The binder covers a largely helical surface of a bacterial response regulatory domain-containing protein, where a hydrophobic patch lies among polar and charged side chains. The binder is a nanobody, and each chain is numbered sequentially rather than by an antibody scheme. All structures and binding effects here are computed, with none measured by experiment.

Target: MKSILIVEDDSFLSDMYQTKFLSAGYDVRVADDGEQCLQALKDGFRPDVMLLDVVMPRMDGIELLAAVKKDDNFKNIPVILLTNLGQESDIKRGMEMGAVDYLVKAHFTPSEVARKVEEIMKTRG

Starting nanobody: QVKLQESGGGLVQPGGSLRLSCASSVPISIFDGIGWYRQAPGKQRELVAGITLRGSTYYADSVKGRFTISRDDAKNTVFLQMNSLTTEDTAVYYCNAILLRGPDDADYWGQGTQVTVSS

Predicted complex (target, then binder):
Amino acid sequence: MKSILIVEDDSFLSDMYQTKFLSAGYDVRVADDGEQCLQALKDGFRPDVMLLDVVMPRMDGIELLAAVKKDDNFKNIPVILLTNLGQESDIKRGMEMGAVDYLVKAHFTPSEVARKVEEIMKTRG
Amino acid sequence: QVKLQESGGGLVQPGGSLRLSCASSVPISIFDGIGWYRQAPGKQRELVAGITLRGSTYYADSVKGRFTISRDDAKNTVFLQMNSLTTEDTAVYYCNAILLRGPDDADYWGQGTQVTVSS
Repeated sequence: MKSILIVEDDSFLSDMYQTKFLSAGYDVRVADDGEQCLQALKDGFRPDVMLLDVVMPRMDGIELLAAVKKDDNFKNIPVILLTNLGQESDIKRGMEMGAVDYLVKAHFTPSEVARKVEEIMKTRG
Repeated sequence: QVKLQESGGGLVQPGGSLRLSCASSVPISIFDGIGWYRQAPGKQRELVAGITLRGSTYYADSVKGRFTISRDDAKNTVFLQMNSLTTEDTAVYYCNAILLRGPDDADYWGQGTQVTVSS
């Protein structure tokens, strides 16, 4: 069974992503912020992929990515960034920090985002 | 077959209001989410507002406080109330419905309705 950690504070987006990945047979965890994300990892959840929304008011996503990639226990978790328009510098920074890909969420439906995540997982596995 | 039809677009002055409707040929309760996207000439499509089956809502920052999404399950219709319109709101508005609980996931799209905000 594949597992995914979704870091997203917007309830519409997290509900849709959770619904899609549960229907696809994933073990799904949702974190509303970086603290919840890190707590899930420290509690032993080891996702096969993280979906990390950097479009949050506090810019927690880039700081969170840095924390994950600095930790020897978590740095190998593939992280896909969700971004919005006008986030080109955050995309560049996140990819340099070791995110495996990014998606501009405003351009895709939640179903299209989930399909792209699965495509990325296929090419890595 | 699932059909979505938008209506309610048109020409309006800045500061004005419009109410968009998205009528579904099937009960909207089957969809896990319904959203409004817009696309201005030369720009990529962007999500404007969304509502889940459970009632969670999303609004793009550019429309928060001005737009309200709602659903009427008895009429199989989702609405977008658009207030305090500006020229930046000029676009074709598309209704999108997402089905994730069936055997296959699917996105359904309407044909779009033009909104033009012009003085």

Initially, the nanobody's CDR2 loop covers target Phe12 and Asp15, CDR1 meets target Met16, and CDR3 reaches target Lys20 and Ser111. The framework lies against target Ala106, His107 and Thr109. Each trial makes swaps in the incumbent, the best nanobody so far.

Trial 1, Gly33Leu + Leu100Tyr + Asp107Glu, is predicted to destabilize the complex greatly. In the incumbent, Gly33 grazes target Met16, Leu100 rests on target Thr19 and Lys20, and Asp107 hydrogen-bonds to target Thr109. Every swap adds bulk, so crowding is plausible, but the variant has no reliable pose to inspect.

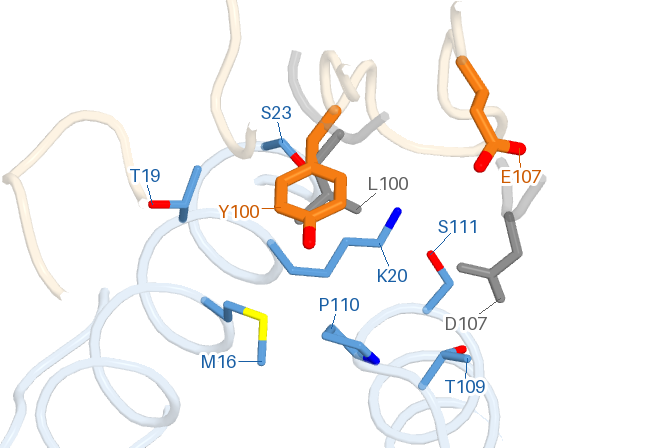
Leu100Tyr and Asp107Glu, old side chains gray and new ones orange, appear with target Thr19, Lys20 and Thr109 in blue. Each close-up shows one of several predicted models, with close polar atoms joined by dashes; the description keeps to bonds found in a majority of the models.

With Thr52Ser + Ser56Phe + Pro103Gly in trial 2, predicted affinity increases. Ser52 keeps target Phe12 but releases Asp15 and Met16, while Phe56 extends from target Ser11 across Phe12 and Asp15. The ring may cover this helix better, although Gly103, without a stable contact, could help by freeing CDR3. All three swaps are kept.

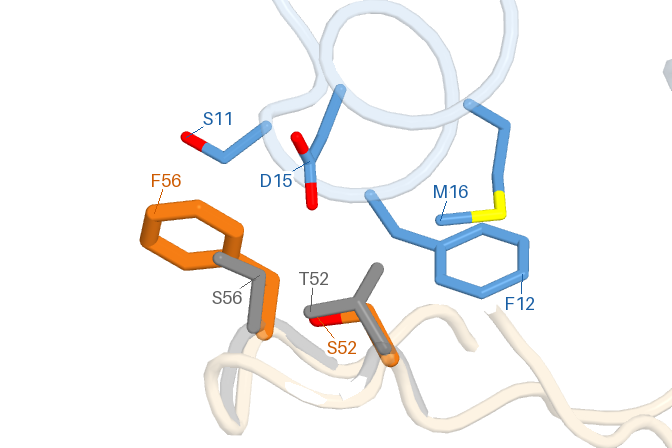
Thr52Ser and Ser56Phe are shown with target Ser11, Phe12, Asp15 and Met16.

In trial 3, Ile98Thr + Arg101Lys + Asp107Pro sharply decreases predicted affinity. Position 98 trades nonpolar contact with target Pro110 for a hydrogen bond to target Ser111, and position 107 loses its bonds to target Thr109 and Ser111. Poorer packing or proline's rigid backbone could be responsible.

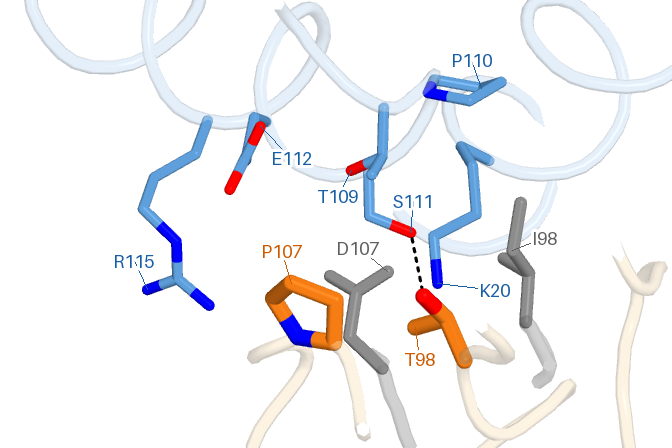
Asp107Pro and Ile98Thr appear with target Thr109, Pro110 and Ser111.

Trial 4, Ile51Met + Phe56Leu + Asp107Thr, is predicted to be strongly destabilizing. Leu56 retains the ring's partners, and position 51 still only brushes target Phe12. Thr107 loses the aspartate's hydrogen bonds, and binder Arg45 loses one to the backbone of target His107. These effects cannot be separated.

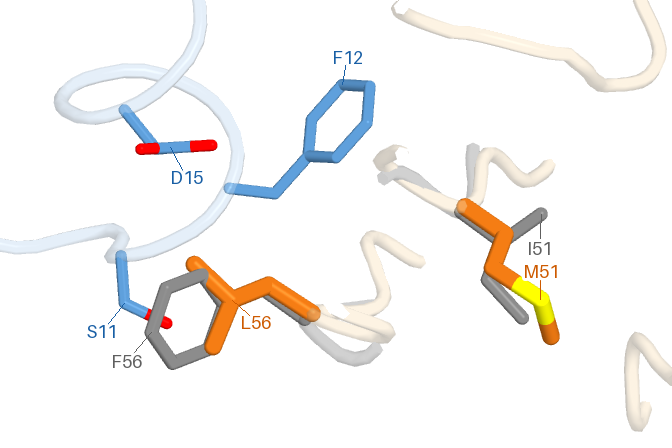
Phe56Leu and Ile51Met are drawn with target Ser11, Phe12 and Asp15.

Trial 5, Arg54Lys + Leu100Pro + Ala106Ser, is predicted to stabilize the complex. Lys54 preserves the salt bridge to target Asp15. Pro100 gives up most of leucine's contacts, but Ser106 gains hydrogen bonds to target Lys20 and Ser111, and the backbone of binder Leu99 also bonds to that lysine. The polar gains may outweigh the lost packing. This becomes the incumbent.

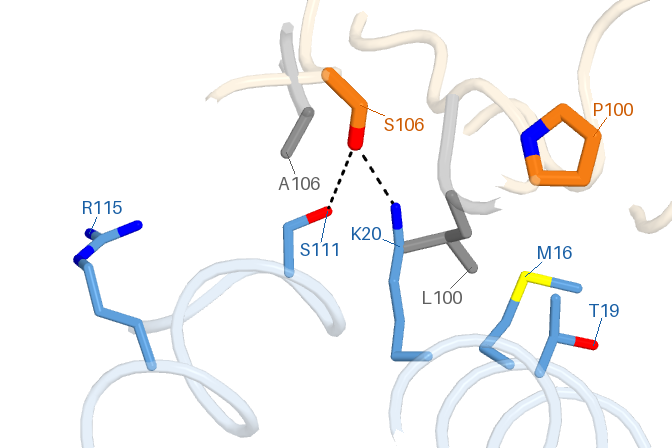
Leu100Pro and Ala106Ser appear with target Thr19, Lys20 and Ser111.

In trial 6, Ile30Ser + Phe56Asn + Asp107Tyr increases predicted affinity. Asn56 still touches target Ser11 and Phe12, and its amide hydrogen-bonds to target Asp15. Neither Ser30 nor Tyr107 makes a lasting contact, so Asp107's bonds are dispensable here. Elsewhere, binder Tyr37 gains packing and a hydrogen bond with target Phe108, and binder Asp32 no longer sits near the like charge of target Asp15. All three swaps carry forward.

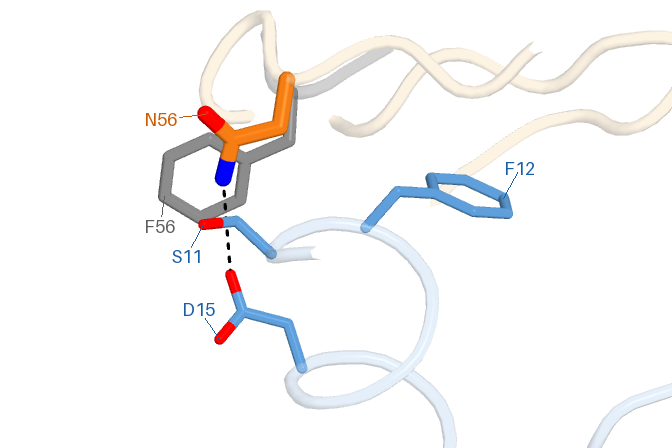
Phe56Asn is shown with target Ser11, Phe12 and Asp15.

Trial 7 introduces Gly33Ser + Gly50Asn + Gly102Ala, and predicted affinity falls steeply. Gly33 and Gly50 skim target Met16 and Phe12 in the incumbent, while the Gly102 backbone bonds to target Ser23. No dependable pose emerges, perhaps because these sites leave little room for side chains.

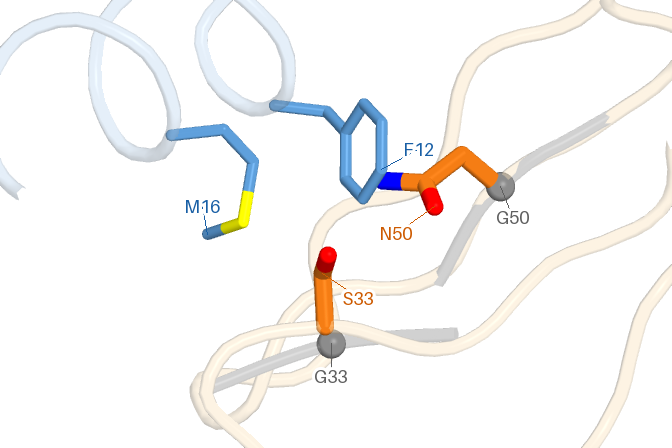
Gly50Asn and Gly33Ser are overlaid on the incumbent's pose with target Phe12 and Met16.

Trial 8, Gly33Leu + Gly103Thr + Asp104Asn, is predicted to destabilize the complex severely. The swaps add bulk near target Met16, replace a glycine whose backbone bonds to target Lys20 and Ser111, and remove the charge paired with target Arg115. The variant cannot be placed confidently, leaving all three suspect.

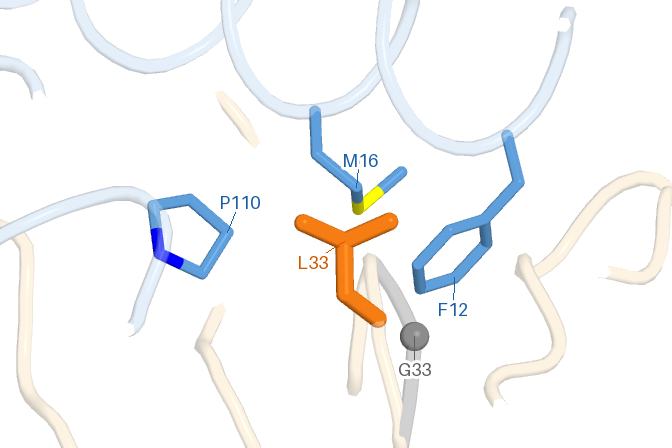
Gly33Leu is overlaid on the incumbent's pose with target Phe12, Met16 and Pro110.

With Thr57Glu + Arg101Ser + Asp104Gln in trial 9, predicted affinity decreases markedly. Ser101 gains contact with target Ser23, but neutral Gln104 loses the salt bridge to target Arg115, and binder Tyr37 releases target Phe108. Glu57 also puts an acid at a site that grazed target Asp10, so poorer charge matching may contribute.

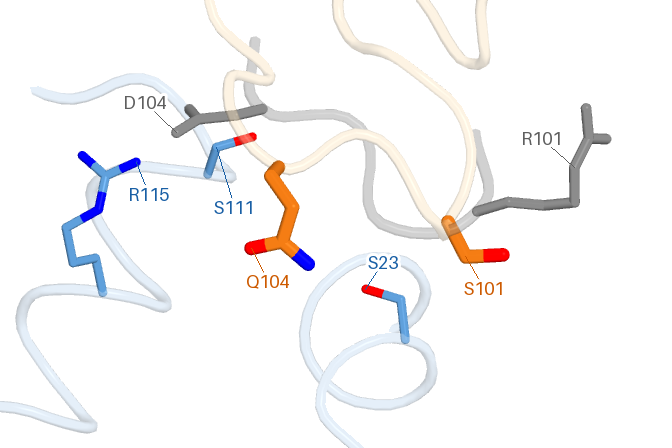
Arg101Ser and Asp104Gln appear with target Ser23, Ser111 and Arg115.

Trial 10, Gly50Glu + Ser52Ala + Asn56Trp, brings a large decrease in predicted affinity. All three positions border target Phe12 in the incumbent. The new pose is uncertain, but a charge and a bulky ring may be hard to fit around that hydrophobic side chain.

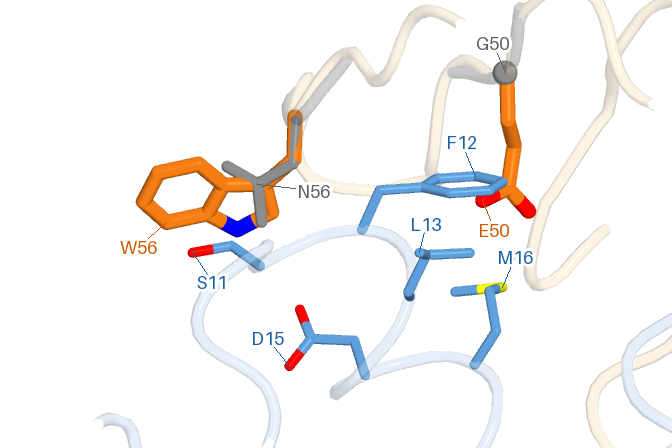
Asn56Trp and Gly50Glu are laid onto the incumbent's pose with target Phe12 and Asp15.

In trial 11, Asp32Tyr + Ile34Gly + Asp105Leu is predicted to destabilize the complex greatly. The incumbent's Asp105 forms a salt bridge with target Lys20 and hydrogen bonds with target Thr109 and Ser111, which a leucine side chain cannot reproduce. Tyr32 adds bulk beside target Met16, and Gly34 may loosen the nanobody's core. No trustworthy pose distinguishes these explanations.

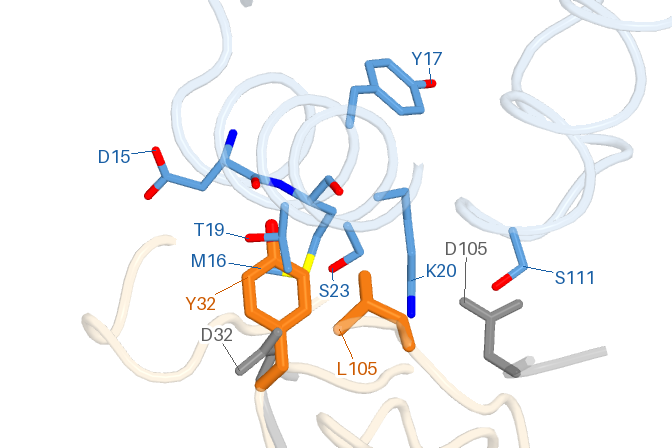
Asp105Leu and Asp32Tyr are laid onto the incumbent's pose with target Met16, Lys20 and Ser111.

Trial 12 makes Pro100Leu + Gly103Asp + Ser106Tyr, and predicted affinity drops sharply. Leu100 regains target Thr19 and Lys20, but position 103 loses its backbone bonds and position 106 leaves target Glu112. Binder Tyr37 also loses target Phe108 and Thr109, suggesting that changes in CDR3 spread to the framework contacts.

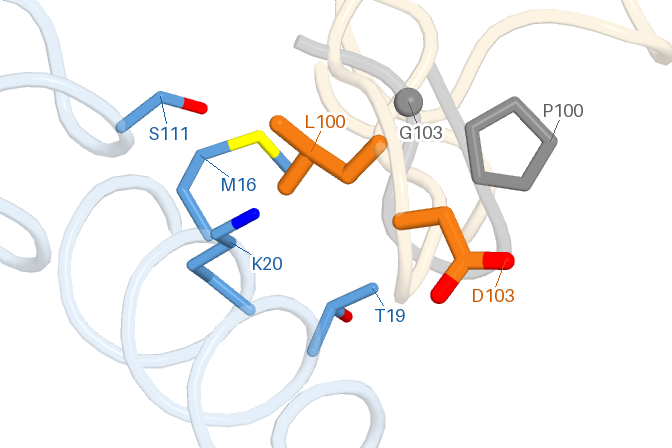
Pro100Leu and Gly103Asp are drawn with target Thr19, Lys20 and Ser111.

Trial 13, Tyr58Ile + Ile98Arg + Asp105Asn, is predicted to be heavily destabilizing. The nanobody adopts a different pose: Ile58 leaves target Asp10 and reaches Met16 and Pro110, while Arg98 abandons those two residues and pairs with target Asp15. Asn105 holds no steady contact. The new salt bridge apparently cannot repay what is lost.

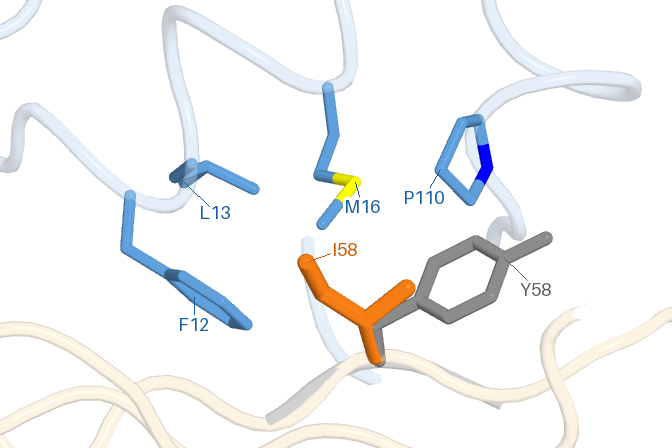
Tyr58Ile appears with target Phe12, Leu13, Met16 and Pro110, with the old binder laid onto the new pose.

In trial 14, Gly33Ala + Ile98Tyr + Asp105Val greatly decreases predicted affinity. No convincing pose is found. Valine lacks the carboxylate that engages target Lys20, while the other swaps may crowd target Met16.

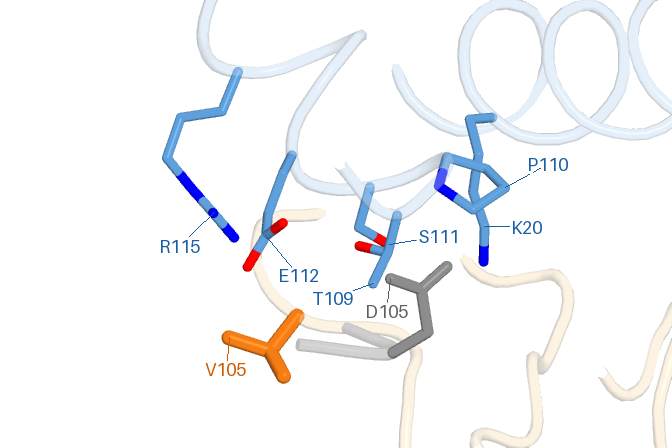
Asp105Val is overlaid on the incumbent's pose with target Lys20, Thr109 and Ser111.

Trial 15, Ile34Asp + Gly103Ala + Asp105Asn, is predicted to destabilize the complex severely. Positions 103 and 105 both bond to target Lys20 and Ser111 in the incumbent, and asparagine keeps aspartate's shape without its charge. Asp34 could also disturb the fold, and with the pose unresolved, the cause stays open.

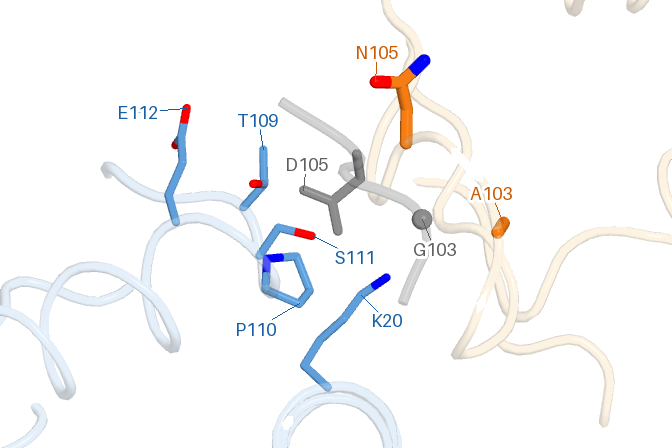
Asp105Asn and Gly103Ala are overlaid on the incumbent's pose with target Lys20 and Ser111.

With Asn56Arg + Ile98Leu + Gly103Asp in trial 16, predicted affinity decreases steeply. Arg56 gives up target Phe12 but forms a salt bridge with target Asp15, Leu98 keeps the same partners, and Asp103 retains the backbone bonds this time. These local contacts explain little, though binder Tyr37 again loses target Phe108 and Thr109.

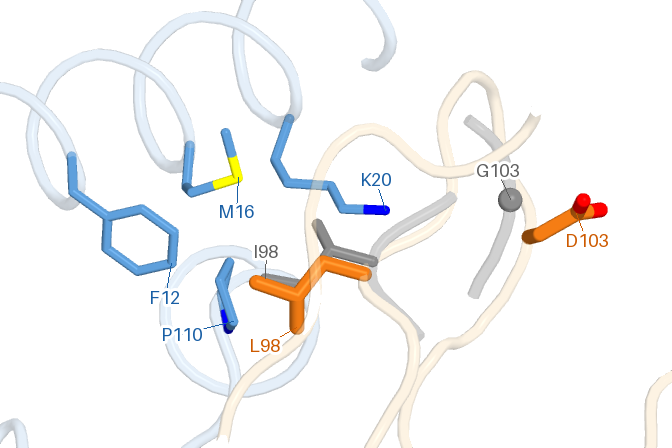
Ile98Leu and Gly103Asp appear with target Phe12, Met16, Lys20 and Pro110.

The best design is the incumbent from trial 6, which carries Ile30Ser + Thr52Ser + Arg54Lys + Ser56Asn + Leu100Pro + Pro103Gly + Ala106Ser + Asp107Tyr. Its interface is modelled confidently, and its predicted affinity is far above that of the start.

Final nanobody: QVKLQESGGGLVQPGGSLRLSCASSVPISSFDGIGWYRQAPGKQRELVAGISLKGNTYYADSVKGRFTISRDDAKNTVFLQMNSLTTEDTAVYYCNAILPRGGDDSYYWGQGTQVTVSS

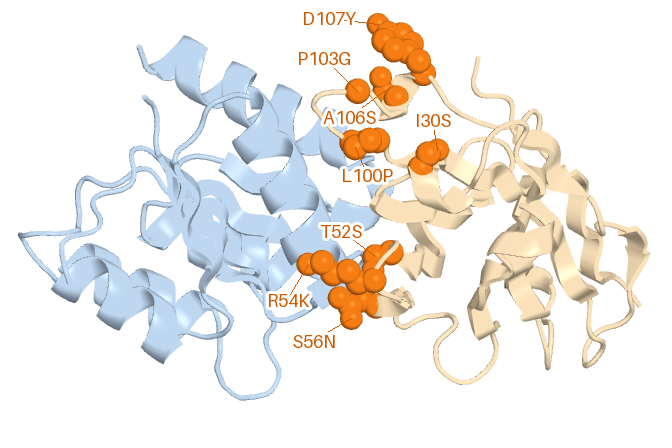
The final complex shows the target in pale blue and the binder in pale orange, with side chains that differ from the start as orange spheres.

The predictions favor a binder that covers the target's hydrophobic patch and satisfies its polar rim, although no swap is tested alone. Nonpolar Ile98 suits target Phe12, Met16 and Pro110, with aromatic Tyr58 and small Ser52 also meeting that phenylalanine. Positive Lys54 and polar Asn56 complement target Asp15. In CDR3, acidic Asp104 and Asp105 pair with target Arg115 and Lys20, respectively, while the backbones of Leu99, Gly102 and Gly103 supply hydrogen bonds. Framework Tyr37, Gln44, Arg45 and Leu47 hold the target stretch from Ala106 to Thr109.

The predictions disfavor designs that enlarge binder Gly33 or Gly50, replace Ile34 or Ile98, neutralize Asp104 or Asp105, or pull Tyr37 away from target Phe108.